Ranking nanobody variants against a response regulator receiver domain

The target is a Bacteroidota protein containing a response regulator receiver domain. The modelled site combines a helical surface of hydrophobic and acidic residues with neighbouring loops.

Target sequence, possibly one domain of the protein: MKKQIVVVEDNYSIRELIEYILEDYQIEVISFGTAGDFRNAMAGVNPDLYLLDIMLPDGNGVDLCQELKAEPASRETPIIMMSAHFDEGQVECGAEDFIAKPFDIDNLISRIEHQIA

Starting nanobody (VHH) sequence: EVQLLESGGGEVQPGGSLRLSCAASGFTLSDYNASWYRQAPGKQREWVSTIFNKGFILYAESVKGRFTISRDNAKNTLYLQMSSLRAEDTAVYYCAAAKKIKYIAEDFGLLGYDYWGQGTLVTVKP

This is the structural model for those sequences.
């Protein structure tokens, strides 16, 4: 059965590129462009990993990370945070990994595979 | 010898159309991800569009709906059909090819392309 990840990222081209790349690795992507769209859908998804942008147009991905870690259904699911600038958020939210933009695609794949193996 | 050679640039009135070509030699273009970039006077080179080796296509927001990227595998040639041209589309247009897209960034990153063409000038009259 394919692994599934949720991506929350406001840049449409980045979302589409991630989905395109991960299809070669048999990973299904479900993506959202805003925190609100994700929150509206989150009860209906149970992915193997969350990939969250810290900077979202309608909120902060750190808040999403904290919400996911507080819920029993998602608490054990790995979270990787994406950041344009690492020192912007020093708040520990329970995420398993962080990656800075721009990021190497092979590195991204390796980090995802490490978390979902 | 590897070469990417752009052609088809020229002067055009606002609202007009041009078709750019990029002939590849020394490698099979369809094995690569192929892109168009442009650089206006005094500005940084910016991404326009990419057609991936498996056929997936992306456009910059500024050109979506007006430009069409395509590839003719038999002619080993990349195309950019430009329509509804505006003064801000004036630039030198470059084609580029990458065996593998290496970085994810909003401008798809200038680092990581294996080959670049020399460019063709498009001028949209004021």
């Amino acid at each position: 059965m394919k692994k599934q990840i949720v991506v929350v990222e406001d840049n449409y081209s980045i979302r589409e590129l991630i989905e395109y790349i991960l299809e070669d690795y048999q990973i299904e992507v479900i993506s959202f462009g805003t925190a609100g769209d994700f929150r509206n859908a989150m009860a209906g998804v149970n992915p193997d990993l969350y990939l969250l942008d810290i900077m979202l147009p309608d909120g902060n991905g750190v808040d999403l990370c904290q919400e996911l870690k507080a819920e029993p259904a998602s608490r054990e699911t790995p979270i990787i945070m994406m950041s344009a600038h690492f020192d912007e958020g020093q708040v520990e939210c329970g995420a398993e990994d962080f990656i800075a933009k721009p990021f190497d695609i092979d590195n991204l794949i390796s980090r995802i595979e490490h978390q979902i193996a | 010898e590897v070469q990417l050679l752009e052609s088809g640039g020229g002067e055009v009135q606002p609202g007009g159309s041009l078709r750019l070509s990029c002939a590849a030699s020394g490698f099979t273009l369809s094995d690569y991800n192929a892109s168009w970039y442009r650089q206006a006077p005094g500005k940084q080179r910016e991404w326009v569009s990419t057609i991936f080796n498996k056929g997936f296509i992306l456009y910059a927001e500024s050109v979506k709906g007006r430009f069409t990227i395509s590839r003719d595998n038999a002619k080993n040639t990349l195309y950019l059909q430009m329509s509804s041209l505006r003064a801000e589309d004036t630039a030198v247009y470059y084609c580029a090819a990458a065996k593998k897209i290496k970085y994810i960034a909003e401008d798809f990153g200038l680092l990581g392309y294996d080959y670049w063409g020399q460019g063709t000038l498009v001028t949209v009259k004021p």

All structures and binding outcomes here are computed, not measured in the lab. Numbering runs sequentially along each chain, without an antibody scheme, and residues belong to the binder unless assigned to the target. Each design is compared with the parent sequence, the best one so far, and a mutation is carried forward only where stated.

1. True or false: I101->T in CDR3 is predicted to cost the binder some binding. True, binding is lost. I101 only grazes target I105, yet the threonine variant cannot be placed reliably on the target. So light a contact does not explain the loss.

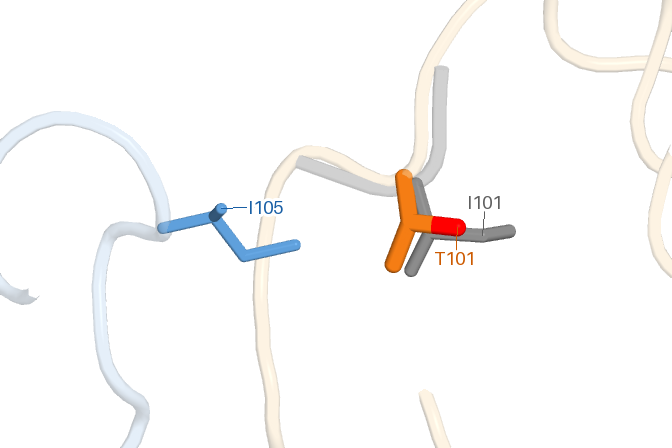
I101->T beside target I105, with the old side chain gray, the new one orange and target residues blue. Dashes in these pictures mark polar contacts in a single prediction; the discussion ignores those that don't recur across predictions.

2. Does K100->E in CDR3 make a better predicted binder? No, it is about the same. Reversing the charge removes a salt bridge to target D106, while Y103 gains packing against target F103. The bridge appears dispensable.

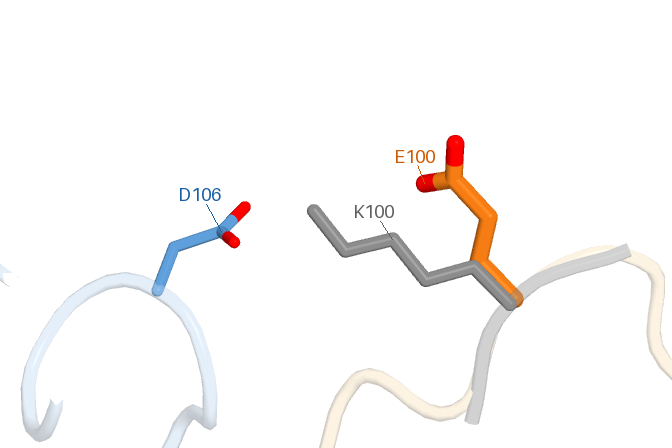
K100->E with target D106.

3. Does F52->H in CDR2 reduce the predicted affinity? Yes, sharply. F52 rests against target L17 and Y20, and with histidine no dependable binding mode emerges. This hydrophobic patch probably needs a nonpolar partner, which the smaller, more polar ring fails to supply.

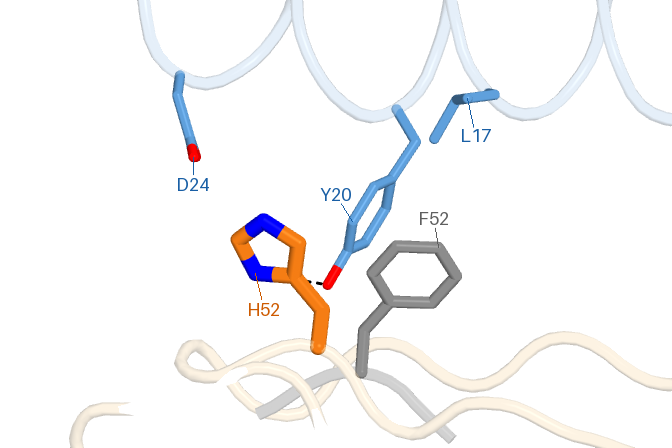
F52->H with target L17, Y20 and D24.

4. Does Y103->G in CDR3 strengthen or weaken the modelled complex? It weakens it. Tyrosine lies against target D104, whereas the glycine variant has no well-defined placement. Removing the ring may both sacrifice packing and loosen a stretch of CDR3 that pairs with the target's backbone.

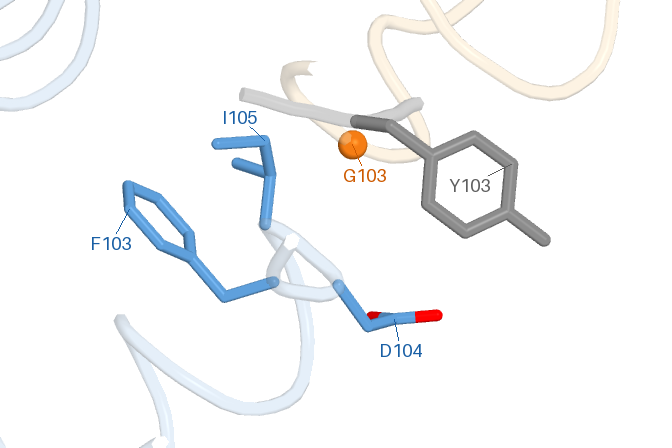
Y103->G with target F103, D104 and I105.

5. Is the binder predicted to be worse than the parent sequence after I104->W in CDR3? Yes, it is worse. I104 nestles among target I14, L17, F103 and I105, and makes a backbone hydrogen bond with target F103. Tryptophan leaves the docking uncertain, probably because it is too bulky for this pocket.

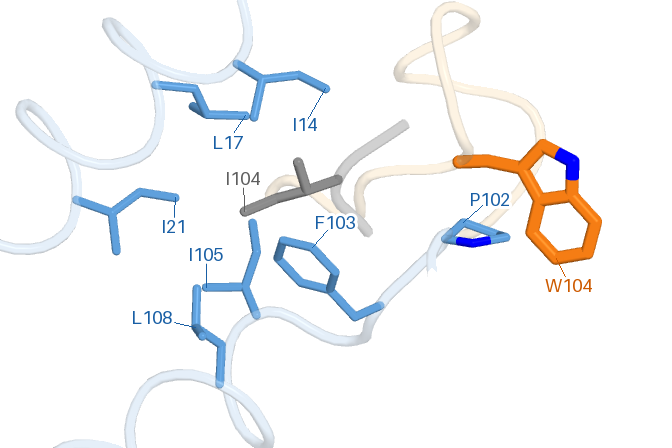
I104->W, laid onto the earlier design's pose, among target residues including I14, L17, F103 and I105.

6. What is the expected affinity change for A105->K in CDR3? None to speak of. Both side chains merely brush target I14 and P102. Next door, E106 gains packing against target K101 but approaches the like charges of target D10 and D53, effects that may cancel.

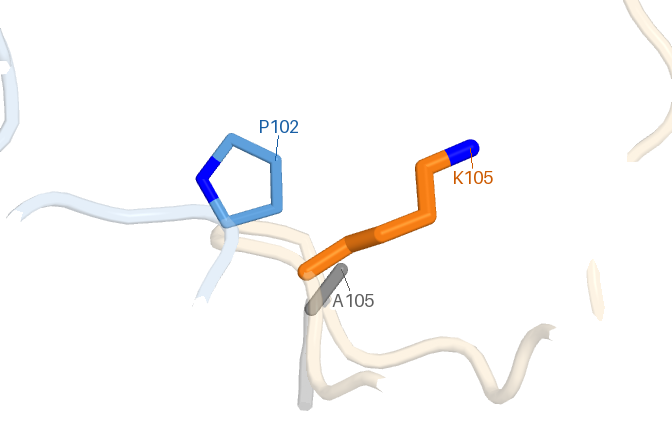
A105->K with target P102.

7. True or false: Y103->L would cost some predicted binding. True, binding drops. With leucine replacing the ring that meets target D104, the binder has no trustworthy pose. Together with the glycine result, this suggests that tyrosine's shape or hydroxyl matters beyond simple hydrophobicity.

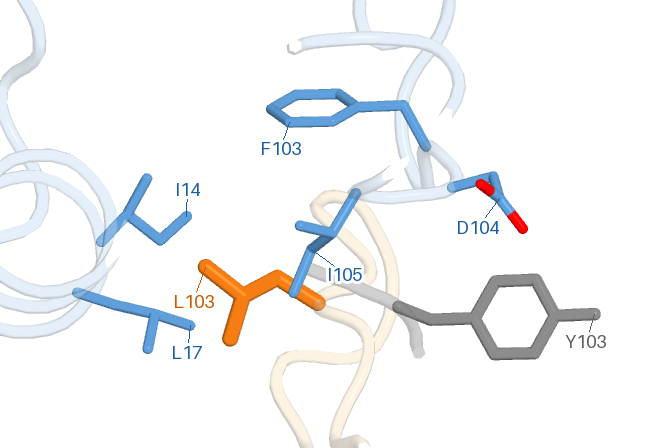
Y103->L, laid onto the earlier design's pose, near target F103, D104 and I105.

8. Does F108->G in CDR3 make a better predicted binder? Yes, and this design becomes the parent sequence. Phenylalanine presses against target S13 and L17, which glycine only skims. Elsewhere, L58 now meets target L17 and I101 meets target Y20 and I21, while K100 loses its salt bridge. Less bulk, or a more flexible backbone, may let the binder settle better against the helix.

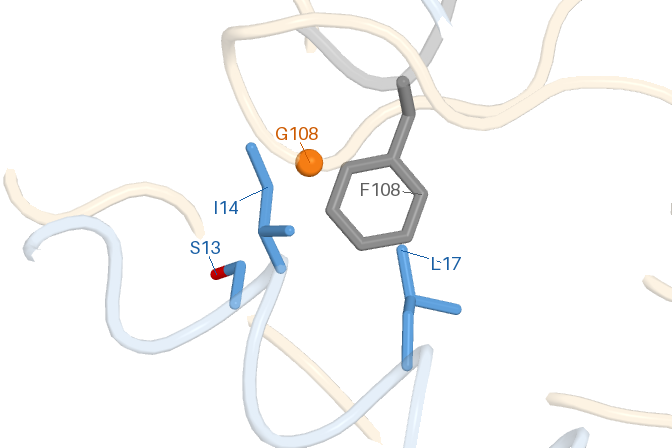
F108->G, with the old binder laid onto the new pose, near target S13, I14 and L17.

9. Does K54->M in CDR2 reduce the computed affinity? Yes, greatly. Lysine lies along target Y20 and forms a salt bridge with target D24, while the methionine variant cannot be docked with confidence. Methionine is also long and flexible, so the missing charge is the likely cause.

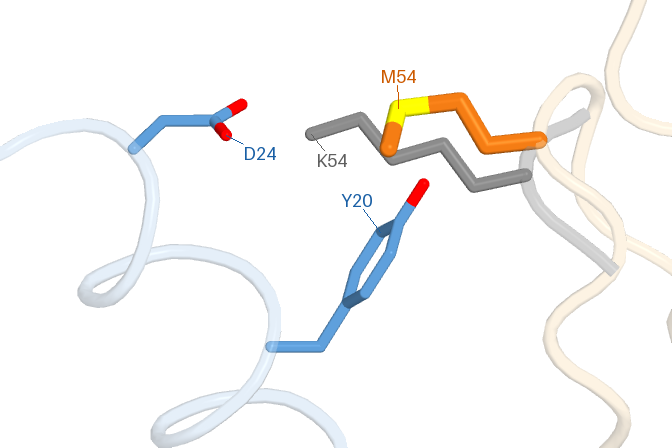
K54->M with target Y20 and D24.

10. Does N33->D in CDR1 strengthen or weaken the predicted complex? It weakens it. Neither residue holds a lasting contact, so the effect seems indirect. I101 loses its packing with target Y20 and I21, and I104 with target I21. A restored K100 salt bridge and a backbone hydrogen bond from D107 to target N11 apparently do not compensate.

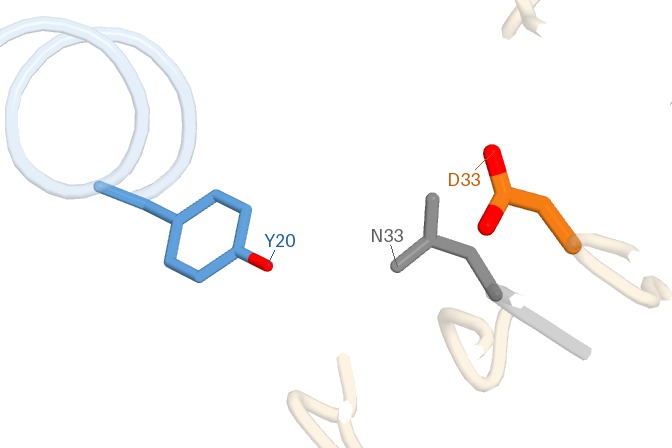
N33->D with target Y20.

11. Is the binder expected to be worse than the parent sequence after A105->Y? Yes, far worse. Tyrosine packs against target P102, which alanine hardly reaches; K100 regains its bridge, and I101 meets target I105. However, W47, L58 and I101 lose their packing with target S13, E16 and Y20, respectively. The rigid ring may tilt the binder off the helix, whereas the flexible lysine tolerated in the earlier parent sequence could bend away.

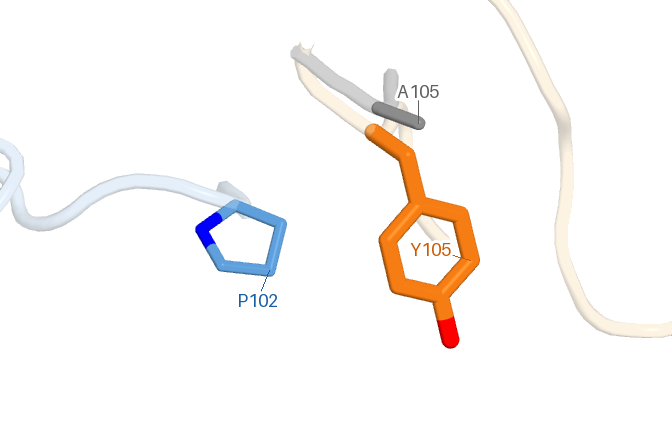
A105->Y with target P102.

12. What is the expected affinity change for F56->L in CDR2? An increase, so the mutation joins F108->G in the parent sequence. Phenylalanine contacts target E16 and Y20, and leucine keeps only the latter, while K54 gains a backbone hydrogen bond to target Y20. The smaller side chain may let CDR2 sit closer.

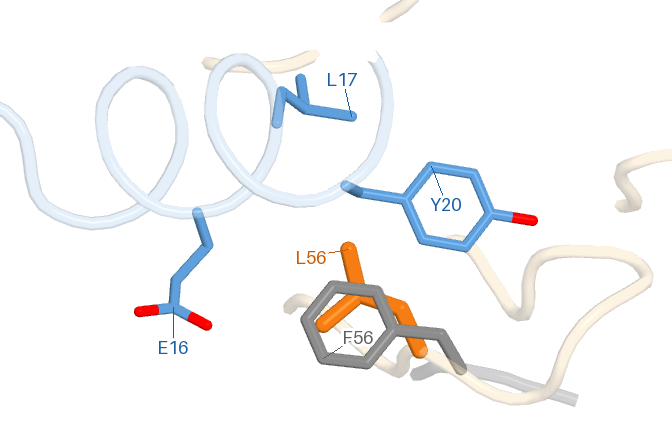
F56->L with target E16, L17 and Y20.

13. True or false: I104->G is predicted to cost binding. True, and the loss is large. In the parent sequence, isoleucine fills the space among target L17, I21, F103 and I105. Glycine yields no reliable pose, presumably because it leaves that pocket empty and the backbone pairing unsupported.

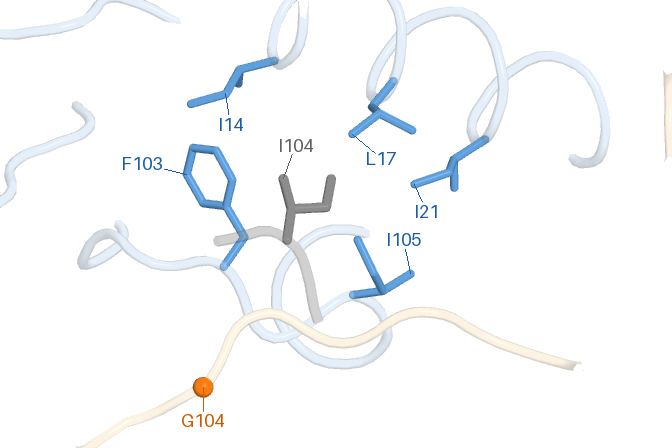
I104->G, laid onto the earlier design's pose, with target I14, L17, I21, F103 and I105.

14. Does I104->R make a better predicted binder? No, a much worse one. Isoleucine's hydrophobic contacts again give way to an uncertain placement, probably because arginine would bury a charge among nonpolar residues. Tryptophan, glycine and arginine together suggest a pocket selective for both size and chemistry.

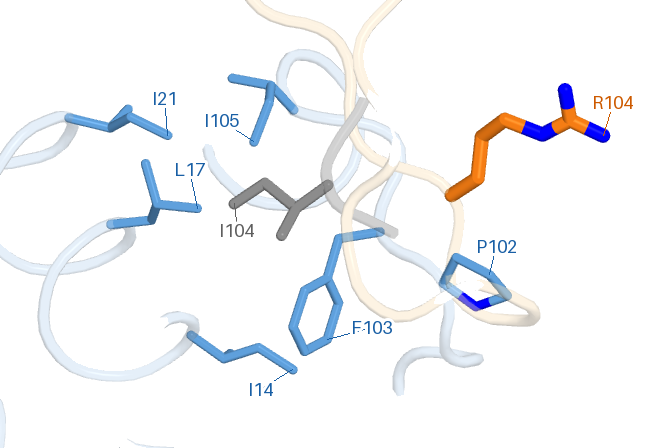
I104->R, laid onto the earlier design's pose, among target residues including L17, I21, F103 and I105.

15. Does F52->N reduce the modelled affinity? Yes, severely. Asparagine keeps contact with target Y20 but loses target L17. I101 and I104 also part from target I21, and K54 loses its backbone hydrogen bond, although Y59 and D107 gain ones to target S13 and N11, respectively. As with histidine, a polar residue seems a poor cover for this patch.

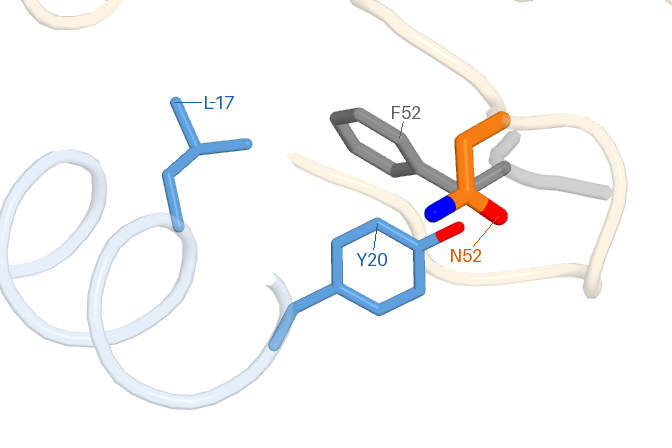
F52->N with target L17 and Y20.

16. Does L58->N in CDR2 strengthen or weaken the computed complex? Neither, appreciably. Leucine spans target S13, E16 and L17. Asparagine packs only against target S13 and hydrogen bonds to its backbone, while Y59 adds a backbone hydrogen bond to the same serine. These polar contacts may offset the lost packing.

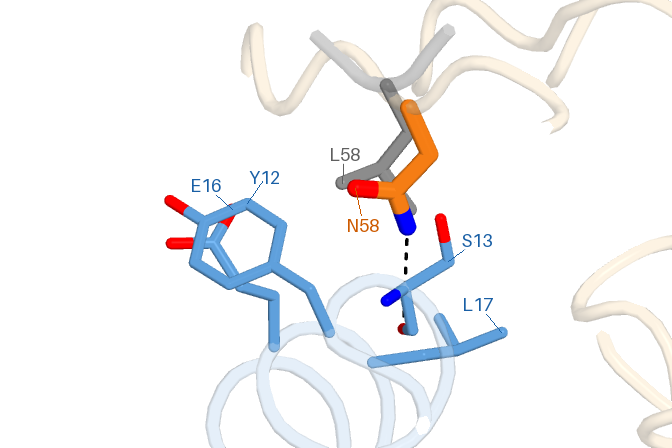
L58->N with target Y12, S13, E16 and L17.

17. Is predicted binding worse after D107->N in CDR3 than in the parent sequence? No, it is about the same. Aspartate lightly touches target N11 and S13, and asparagine makes no consistent contact, suggesting a peripheral position. I101 gains target I105, I104 gains target I14 and L58 loses target E16, with little net effect.

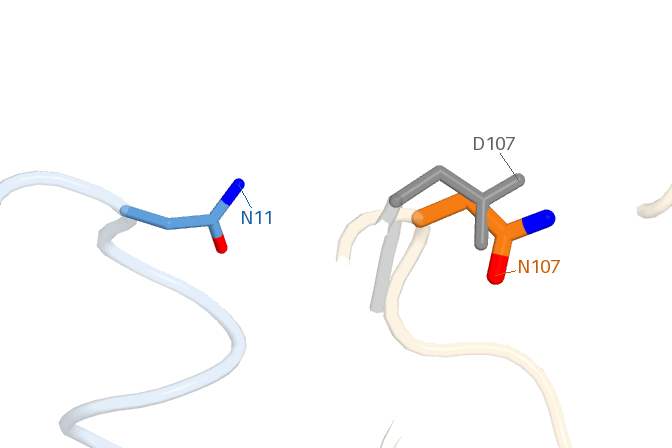
D107->N with target N11.

18. What is the expected affinity change for N53->P in CDR2? An increase, and the mutation is kept. Asparagine hydrogen bonds to target Y20, which proline scarcely touches, while L110 gains packing against target L17. Proline may hold CDR2 in a favorable shape, though the contacts alone do not settle the cause.

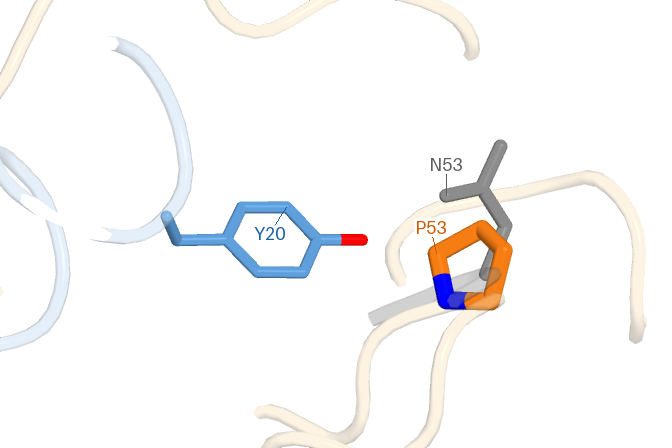
N53->P with target Y20.

The best design overall combines N53->P, F56->L and F108->G. Its predicted binding is far better than that of the starting nanobody, and its interface is modelled with moderate confidence.

Final sequence: EVQLLESGGGEVQPGGSLRLSCAASGFTLSDYNASWYRQAPGKQREWVSTIFPKGLILYAESVKGRFTISRDNAKNTLYLQMSSLRAEDTAVYYCAAAKKIKYIAEDGGLLGYDYWGQGTLVTVKP

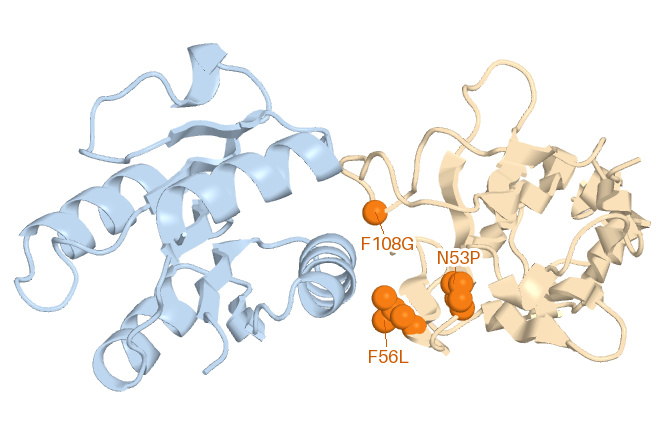
The whole final complex, with the target pale blue, the binder pale orange and the side chains that differ from the start as orange spheres.

The predictions favor a binder that covers the hydrophobic face formed by target L17, Y20 and I21 and pairs with the backbone of target F103 and I105. In CDR2, they favor a nonpolar ring at 52, a positive charge at 54 facing target D24, proline over asparagine at 53 and leucine over phenylalanine at 56. In CDR3, they favor tyrosine at 103, a medium-sized hydrophobic residue such as isoleucine at 104, isoleucine over threonine at 101 and glycine over phenylalanine at 108. Positions 58, 100 and 107 tolerate the mutations tried. The predictions argue against polar residues at 52, a neutral residue at 54, aspartate at 33, tyrosine at 105, loss of the ring at 103, and anything at 104 that empties, overfills or charges the pocket.